# Side-chain swaps in an antibody Fv against an MCM C-terminal domain-containing protein

The target is the minichromosome maintenance protein MCM C-terminal domain-containing protein from Thermoprotei.

Target sequence: MARRYETVLRCIANGSNSWGRVLRCLEDEEGSTISSSVLHNIITNLEKLSIIKDYEFLDPIYREASKRLKG

Starting Fv, with VH and VL each numbered sequentially: VH: EVQLVQSGAEVKKPGESLKISCKGSGYTFTRLLVGWVRQMPGKGLEWMGIIELGDSATRYSPSFQGQVTISADKSITTAYLQWSSLKASDTAMYYCARDDYEANALLAHWGQGTLVTVSS VL: DIVMTQTPLSSPVTLGQPASISCRSSQSVVDDYDINLLYWLQQRPGQPPRLLIYEASKRFSGVPDRFSGSGAGTDFTLKISRVEAEDVGVYYCMQGLQEPYTFGGGTKVEIK

The predicted pose of the binder on its target:
Amino acid sequence: MARRYETVLRCIANGSNSWGRVLRCLEDEEGSTISSSVLHNIITNLEKLSIIKDYEFLDPIYREASKRLKG
Amino acid sequence: EVQLVQSGAEVKKPGESLKISCKGSGYTFTRLLVGWVRQMPGKGLEWMGIIELGDSATRYSPSFQGQVTISADKSITTAYLQWSSLKASDTAMYYCARDDYEANALLAHWGQGTLVTVSS
Amino acid sequence: DIVMTQTPLSSPVTLGQPASISCRSSQSVVDDYDINLLYWLQQRPGQPPRLLIYEASKRFSGVPDRFSGSGAGTDFTLKISRVEAEDVGVYYCMQGLQEPYTFGGGTKVEIK
Repeated sequence: MARRYETVLRCIANGSNSWGRVLRCLEDEEGSTISSSVLHNIITNLEKLSIIKDYEFLDPIYREASKRLKG
Repeated sequence: EVQLVQSGAEVKKPGESLKISCKGSGYTFTRLLVGWVRQMPGKGLEWMGIIELGDSATRYSPSFQGQVTISADKSITTAYLQWSSLKASDTAMYYCARDDYEANALLAHWGQGTLVTVSS
Repeated sequence: DIVMTQTPLSSPVTLGQPASISCRSSQSVVDDYDINLLYWLQQRPGQPPRLLIYEASKRFSGVPDRFSGSGAGTDFTLKISRVEAEDVGVYYCMQGLQEPYTFGGGTKVEIK
């Protein structure tokens, strides 16, 4: 699993529930600025895979697993 | 179907304030990223910044930071671009553009543009 | 800032013949997942820009298949296989890897 996708999932699992919160969480983990286009692609792809919708996990077991992702 | 409708053309004098709008219609989403793009007369395109309407998270191009304010009212699906004191050099066409929620694309759907003319 | 350089500045084309537009970036526009964050926009006279191509080579919804994008890294090409009268306008490339997003200077396509 790609490192940024895992970080975004961990951010959402730990309560980042808006665009700005997820972006800030990802940037804090990376130590650098992340383009809005990069995050857009990650969120869009995660929604297409039915893993999340509107910053919520569709399966709570997946949310718990995502809290343990390290990057 | 995604549509962006911008407010009408403006004729202003230097020193006046202005707030123009970009209203989305059709389907409402929790994620709606609206960018603002300037096109000076006879020139190319310049990205000014971007806002996510749901939480008003905003990013500016360094060239426009402190020069304009980008804001939103999510209750009416509207983004705004605002000047506190217009200059003649602000004369330009201003476009808003939003992301596509299925394609991996920002600036995918464009408004019709708002012409701002600033002259004495 | 990533500088985007387009050539040619003007491309007069005979109706029905192909057109080719080059875009070069000052640094790679590839993300960590090997996706080229490169876009092509069309601006017909008097109209707003319109997205043609995203991810360097994917046609956006409603874009005719005579438009194709190719390239990777720092070198990209937009091709129009058979230019039609409605294709007159200015074409821009844009990179989305790094903010501020930056555009090429534009290429004017016109019928000669």

All structures and binding outcomes here are computed predictions, and none comes from an experiment.

## Design 1: VH A103G and VH L106P

Relative to the starting Fv, predicted binding deteriorates sharply with A103G and L106P in CDR-H3. VH Leu106 rests against target Ser36, Ser37 and His40, whereas proline keeps only Ser37. Glycine gives up VH Ala103's marginal contact with target His40. Lost packing or altered loop shape may be responsible, but neither swap is isolated.

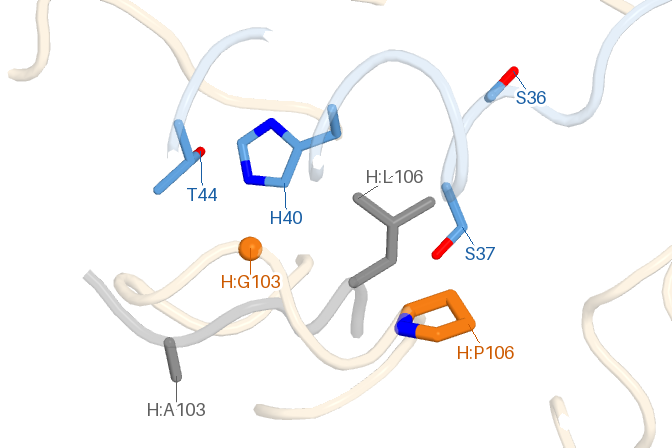
VH L106P and A103G, with old side chains gray, new ones orange, and target Ser36, Ser37, His40 and Thr44 blue. The close-ups each come from a single predicted structure, whose polar contacts are dashed; some don't hold up in repeat predictions, and the text doesn't count them.

## Design 2: VH R59L and VH D100P

With R59L in CDR-H2 and D100P in CDR-H3, predicted binding moves steeply downward. VH Arg59 forms a salt bridge to target Glu27, and the VH Asp100 backbone hydrogen-bonds to target His40. Both interactions are plausibly at risk, although the variant cannot be placed reliably.

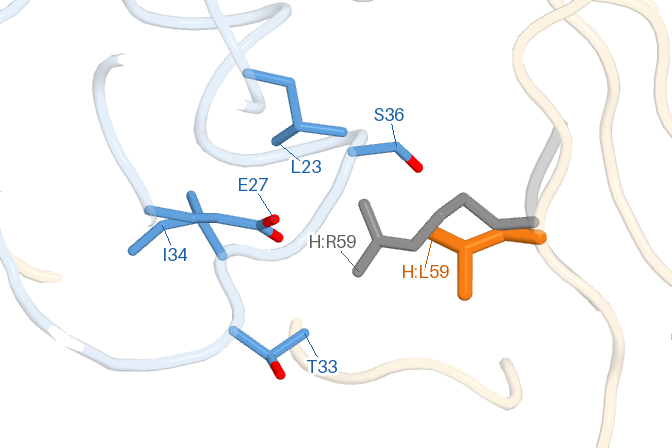
VH R59L near target Leu23, Glu27 and Ile34.

## Design 3: VH N104Y

According to the model, N104Y in CDR-H3 greatly decreases binding. VH Asn104 lies against target Asn41 and hydrogen-bonds to target Asn45. The variant's binding geometry is uncertain, but tyrosine may be too bulky for this polar helix surface.

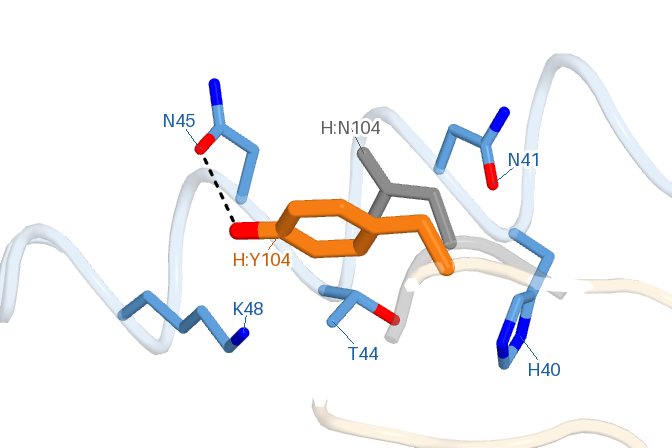
VH N104Y near target Asn41, Thr44 and Asn45.

## Design 4: VH E102Y

The expected effect of E102Y in CDR-H3 on affinity is strongly detrimental. VH Glu102 bonds to target Lys48 through its backbone, which tyrosine could also do. With no dependable structure for the variant, the contacts leave the loss unexplained.

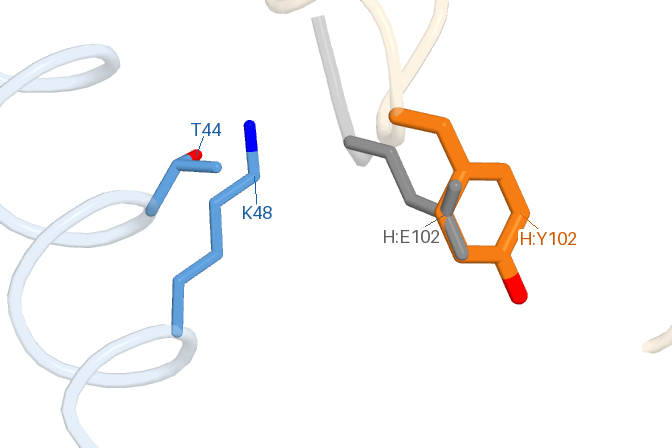
VH E102Y near target Thr44 and Lys48.

## Design 5: VL L37Y

Carrying L37Y in CDR-L1, the binder is improved in predicted binding and becomes the running best. Leucine only grazes target Ser37, Val38 and Asn41, while tyrosine settles against them. Its longer reach apparently outweighs losing the VL Asp32 salt bridge to target Arg4 and VL Tyr101 packing against target Ser37.

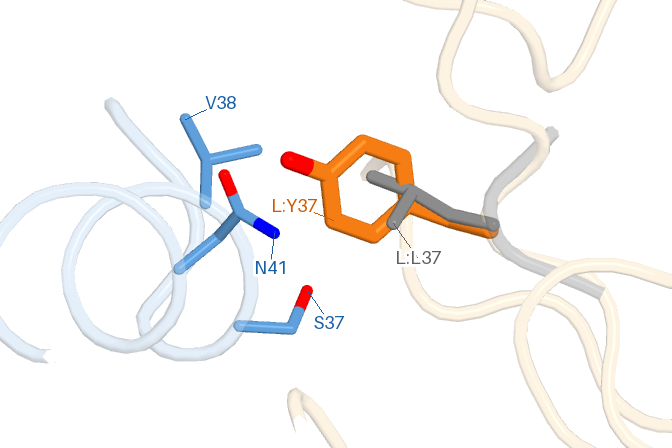
VL L37Y near target Ser37, Val38 and Asn41.

## Design 6: VH L33F

The CDR-H1 variant L33F is predicted to lose affinity. Phenylalanine meets target Trp19 and His40 as leucine does. Elsewhere, VH Arg31 trades packing against target Trp19 for Ile43 and Tyr55, and VL Tyr33 loses its bond to the target Arg4 backbone. The larger ring may disturb its neighbours.

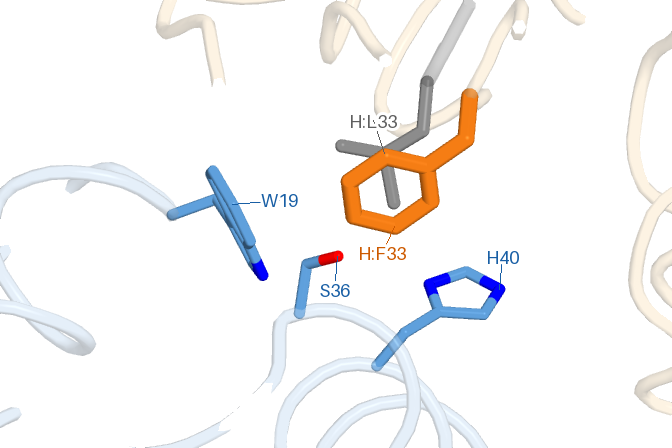
VH L33F near target Trp19 and His40.

## Design 7: VL E99T

Relative to the running best, modelled binding deteriorates greatly with E99T in CDR-L3. VL Glu99 contacts target Ser35 and hydrogen-bonds to the backbone and side chain of target Ser36. Threonine merely brushes Ser35 and seems too short to supply those bonds.

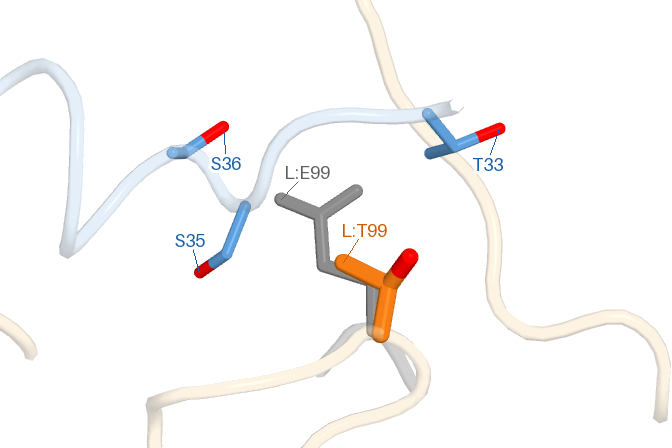
VL E99T near target Ser35 and Ser36.

## Design 8: VH L33S

L33S in CDR-H1 sends predicted binding sharply downward. No reliable complex emerges, but a small polar serine probably cannot replace leucine's hydrophobic contact with the rings of target Trp19 and His40.

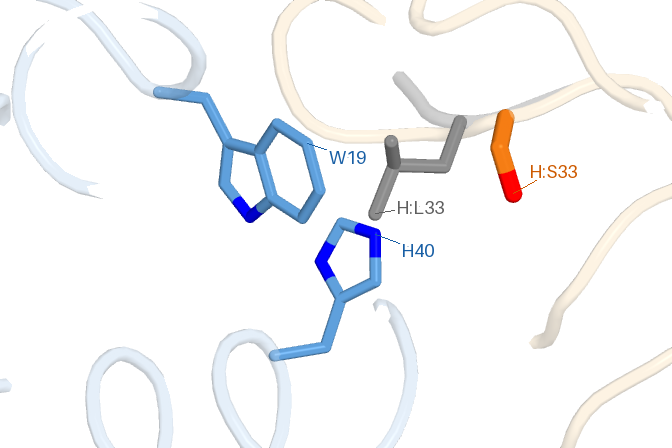
VH L33S near target Trp19 and His40.

## Design 9: VH R31K and VH A105S

In the model, R31K in CDR-H1 and A105S in CDR-H3 together increase binding, and both are carried forward. VH Arg31 contacts target Trp19, hydrogen-bonds to Thr44 and pairs with Glu47, whereas lysine here lies along target Trp19, His40 and Ile43. VH Ser105, like alanine, hardly reaches target His40. VH Tyr101 also gains contacts with target Thr44, Glu47 and Lys48. Neither swap can be credited alone.

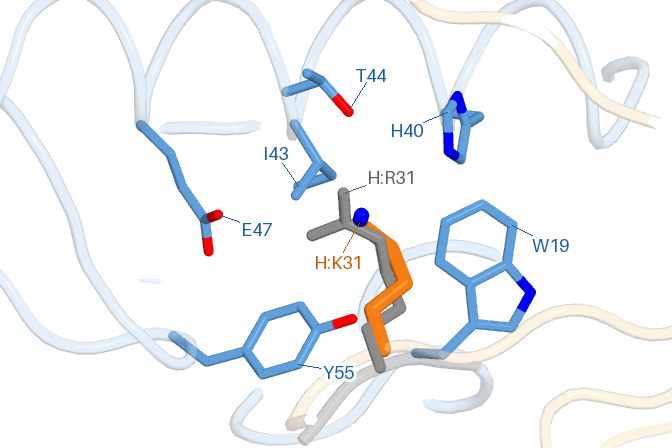
VH R31K near target Trp19, His40, Ile43 and Glu47.

## Design 10: VH Y101R and VL I35E

The computed effect of Y101R in CDR-H3 with I35E in CDR-L1 is detrimental to affinity. Arginine forms a salt bridge to target Glu47 but gives up tyrosine's packing against target Thr44, Glu47 and Lys48 and its backbone bond to Lys48. VL Glu35 adds a hydrogen bond to target Asn41. The new polar contacts seem not to repay those losses.

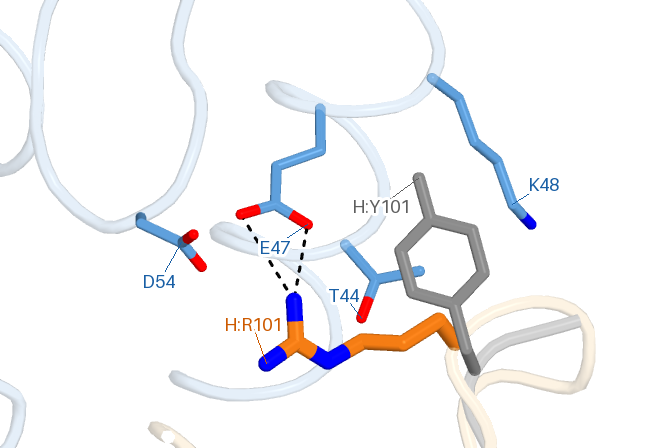
VH Y101R near target Thr44, Glu47 and Lys48.

## Design 11: VH K31Y and VL Y37M

Carrying K31Y and Y37M, the binder is severely impaired in predicted binding. The swaps replace the lysine beside target Trp19, His40 and Ile43 and the tyrosine beside target Ser37 and Val38. The variant's placement is unresolved, and either swap could be responsible.

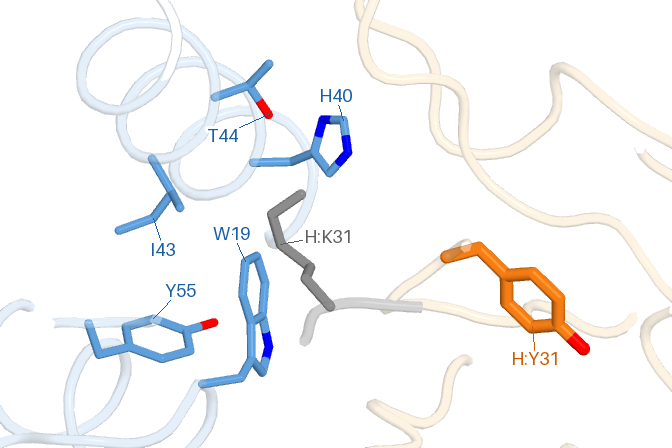
VH K31Y, laid onto the earlier design's pose, near target Trp19, His40 and Ile43.

## Design 12: VH E52Q

The CDR-H2 variant E52Q is expected to lose affinity. Both side chains contact target Trp19, though VH Lys31 loses its packing against target Ile43. Because glutamine is nearly the same size as glutamate, the negative charge may matter.

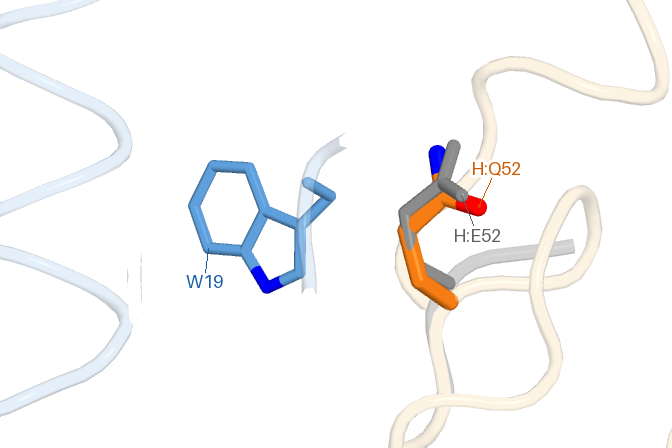
VH E52Q near target Trp19.

## Design 13: VL Y33D

With Y33D in CDR-L1, predicted binding persists about unchanged, and the swap is not kept. Tyrosine leans on target Ala2 and Tyr5, which aspartate scarcely reaches, suggesting that this packing contributes little.

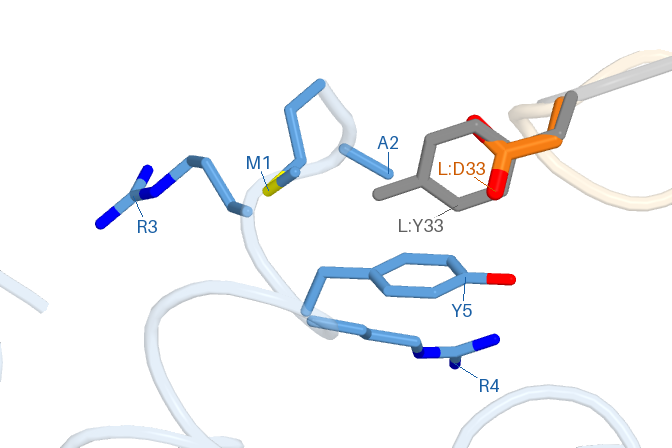
VL Y33D near target Ala2, Arg4 and Tyr5.

## Design 14: VH R59F

For R59F in CDR-H2, the predicted direction of binding is steeply downward. Arginine contacts target Leu23, pairs with Glu27 and hydrogen-bonds to the Ile34 backbone, while phenylalanine makes no lasting contact. The site appears to need a charged hydrogen-bond donor, consistent with the leucine in design 2.

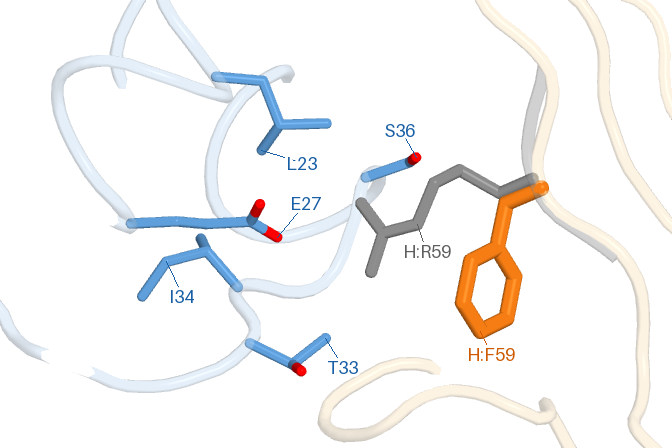
VH R59F near target Leu23, Glu27 and Ile34.

## Design 15: VH E52R and VL Q98S

According to the model, E52R in CDR-H2 with Q98S in CDR-L3 greatly decreases binding. Arginine still meets target Trp19, and serine, like glutamine, only skims target Ser35. VH Lys31 loses target Ile43, and VH Asn104 loses its bond to target Lys48. A cost from charge reversal would fit design 12, but is not isolated here.

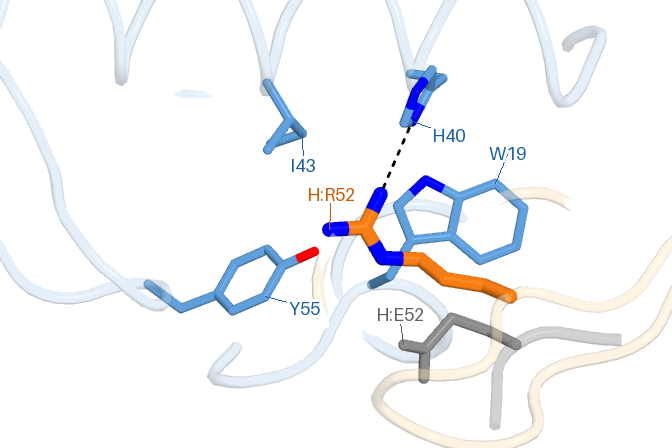
VH E52R near target Trp19, His40 and Ile43.

## Design 16: VL G96T

The expected effect of G96T in CDR-L3 on affinity is beneficial, and the swap joins the running best. Threonine retains glycine's backbone hydrogen bond to target Ser35 and adds a side-chain bond to target Ser37. This likely explains the gain, despite VH Tyr101 losing its packing against target Glu47.

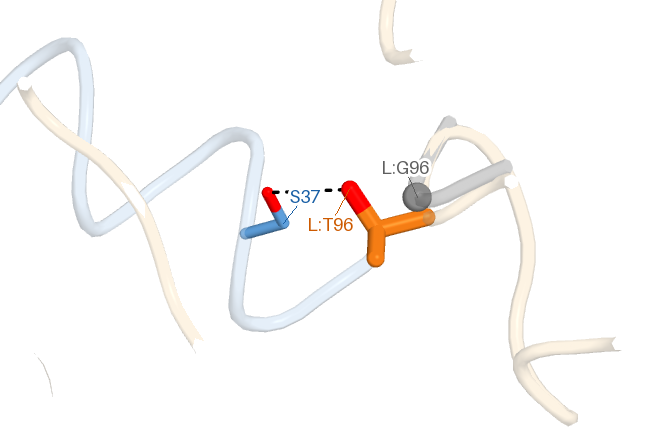
VL G96T near target Ser37.

## Design 17: VH L33F

Carrying L33F, the new running best is essentially unchanged in predicted binding, so leucine stays. Phenylalanine again contacts target Trp19 and His40. VH Lys31 loses its packing there and against target Ile43, while VL Tyr101 gains packing against target Ser37. Comparison with design 6 suggests that the ring's cost depends on its surroundings.

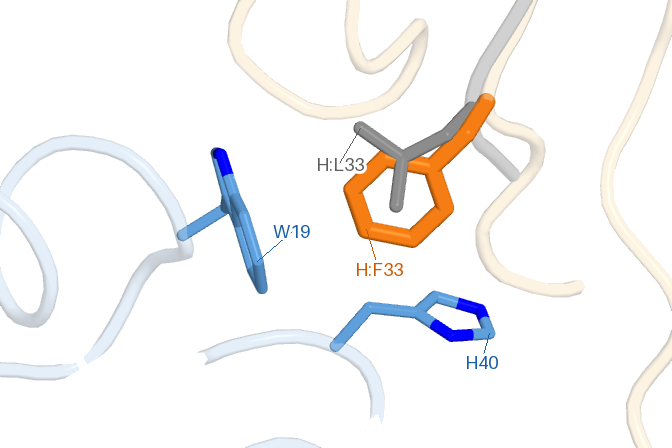
VH L33F near target Trp19 and His40.

## Design 18: VL Y33D

The Y33D variant roughly keeps its predicted affinity and is not adopted. Tyrosine now covers target Met1, Ala2, Arg4 and Tyr5, whereas aspartate holds only Met1. VH Asn104 gains a bond to target Asn41, which may compensate, but the ring again appears dispensable.

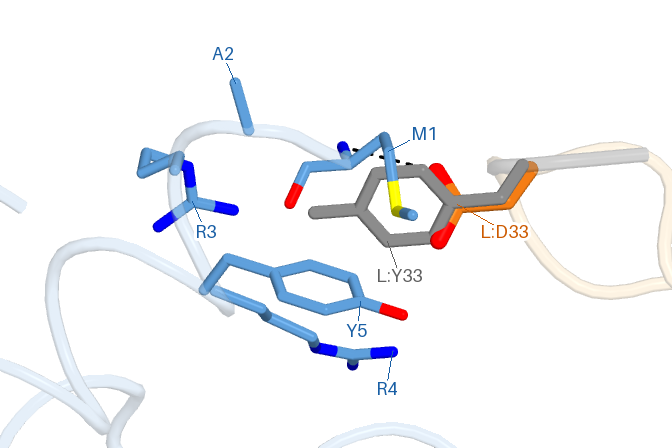
VL Y33D near target Met1, Ala2, Arg4 and Tyr5.

## The combined swaps: VH R31K, VH A105S, VL L37Y and VL G96T

Design 16 is the overall best, with a confidently modelled interface and far better predicted binding than the starting Fv.

Final sequence: VH: EVQLVQSGAEVKKPGESLKISCKGSGYTFTKLLVGWVRQMPGKGLEWMGIIELGDSATRYSPSFQGQVTISADKSITTAYLQWSSLKASDTAMYYCARDDYEANSLLAHWGQGTLVTVSS VL: DIVMTQTPLSSPVTLGQPASISCRSSQSVVDDYDINYLYWLQQRPGQPPRLLIYEASKRFSGVPDRFSGSGAGTDFTLKISRVEAEDVGVYYCMQTLQEPYTFGGGTKVEIK

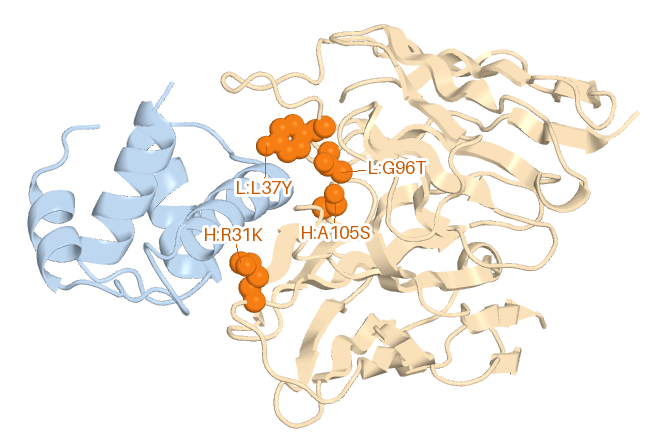
The final complex, with the target pale blue, the binder pale orange and side chains that differ from the start as orange spheres.

## What the target wants from a binder

Around target Trp19 and His40, the predictions favor a medium-sized hydrophobic residue, VH Leu33, and an acidic VH Glu52. They also favor VH Lys31, introduced only alongside VH Ser105. In the final model this lysine combines its packing with bonds to target Thr44 and Glu47. VH Arg59 supplies the positive charge that suits target Glu27.

Target Ser35 to Ser37 is best matched by hydrogen-bonding groups, namely the carboxylate of VL Glu99 and the hydroxyl of VL Thr96, with aromatic VL Tyr37 covering target Ser37 and Val38. Along the target helix running to Lys48, the predictions favor retaining VH Glu102 and Asn104 and, on the evidence of paired swaps, VH Tyr101 and Leu106. VH Asp55, VH Asp99 and VL Tyr101 also form hydrogen bonds but remain untested, while VL Tyr33 tolerates aspartate.

The predictions disfavor replacing VH Arg59 with a hydrophobic residue, neutralizing VH Glu52, shortening VH Leu33 or VL Glu99, and placing tyrosine at VH 102 or 104. Proline in CDR-H3 also looks unfavorable, though it appears only in paired swaps.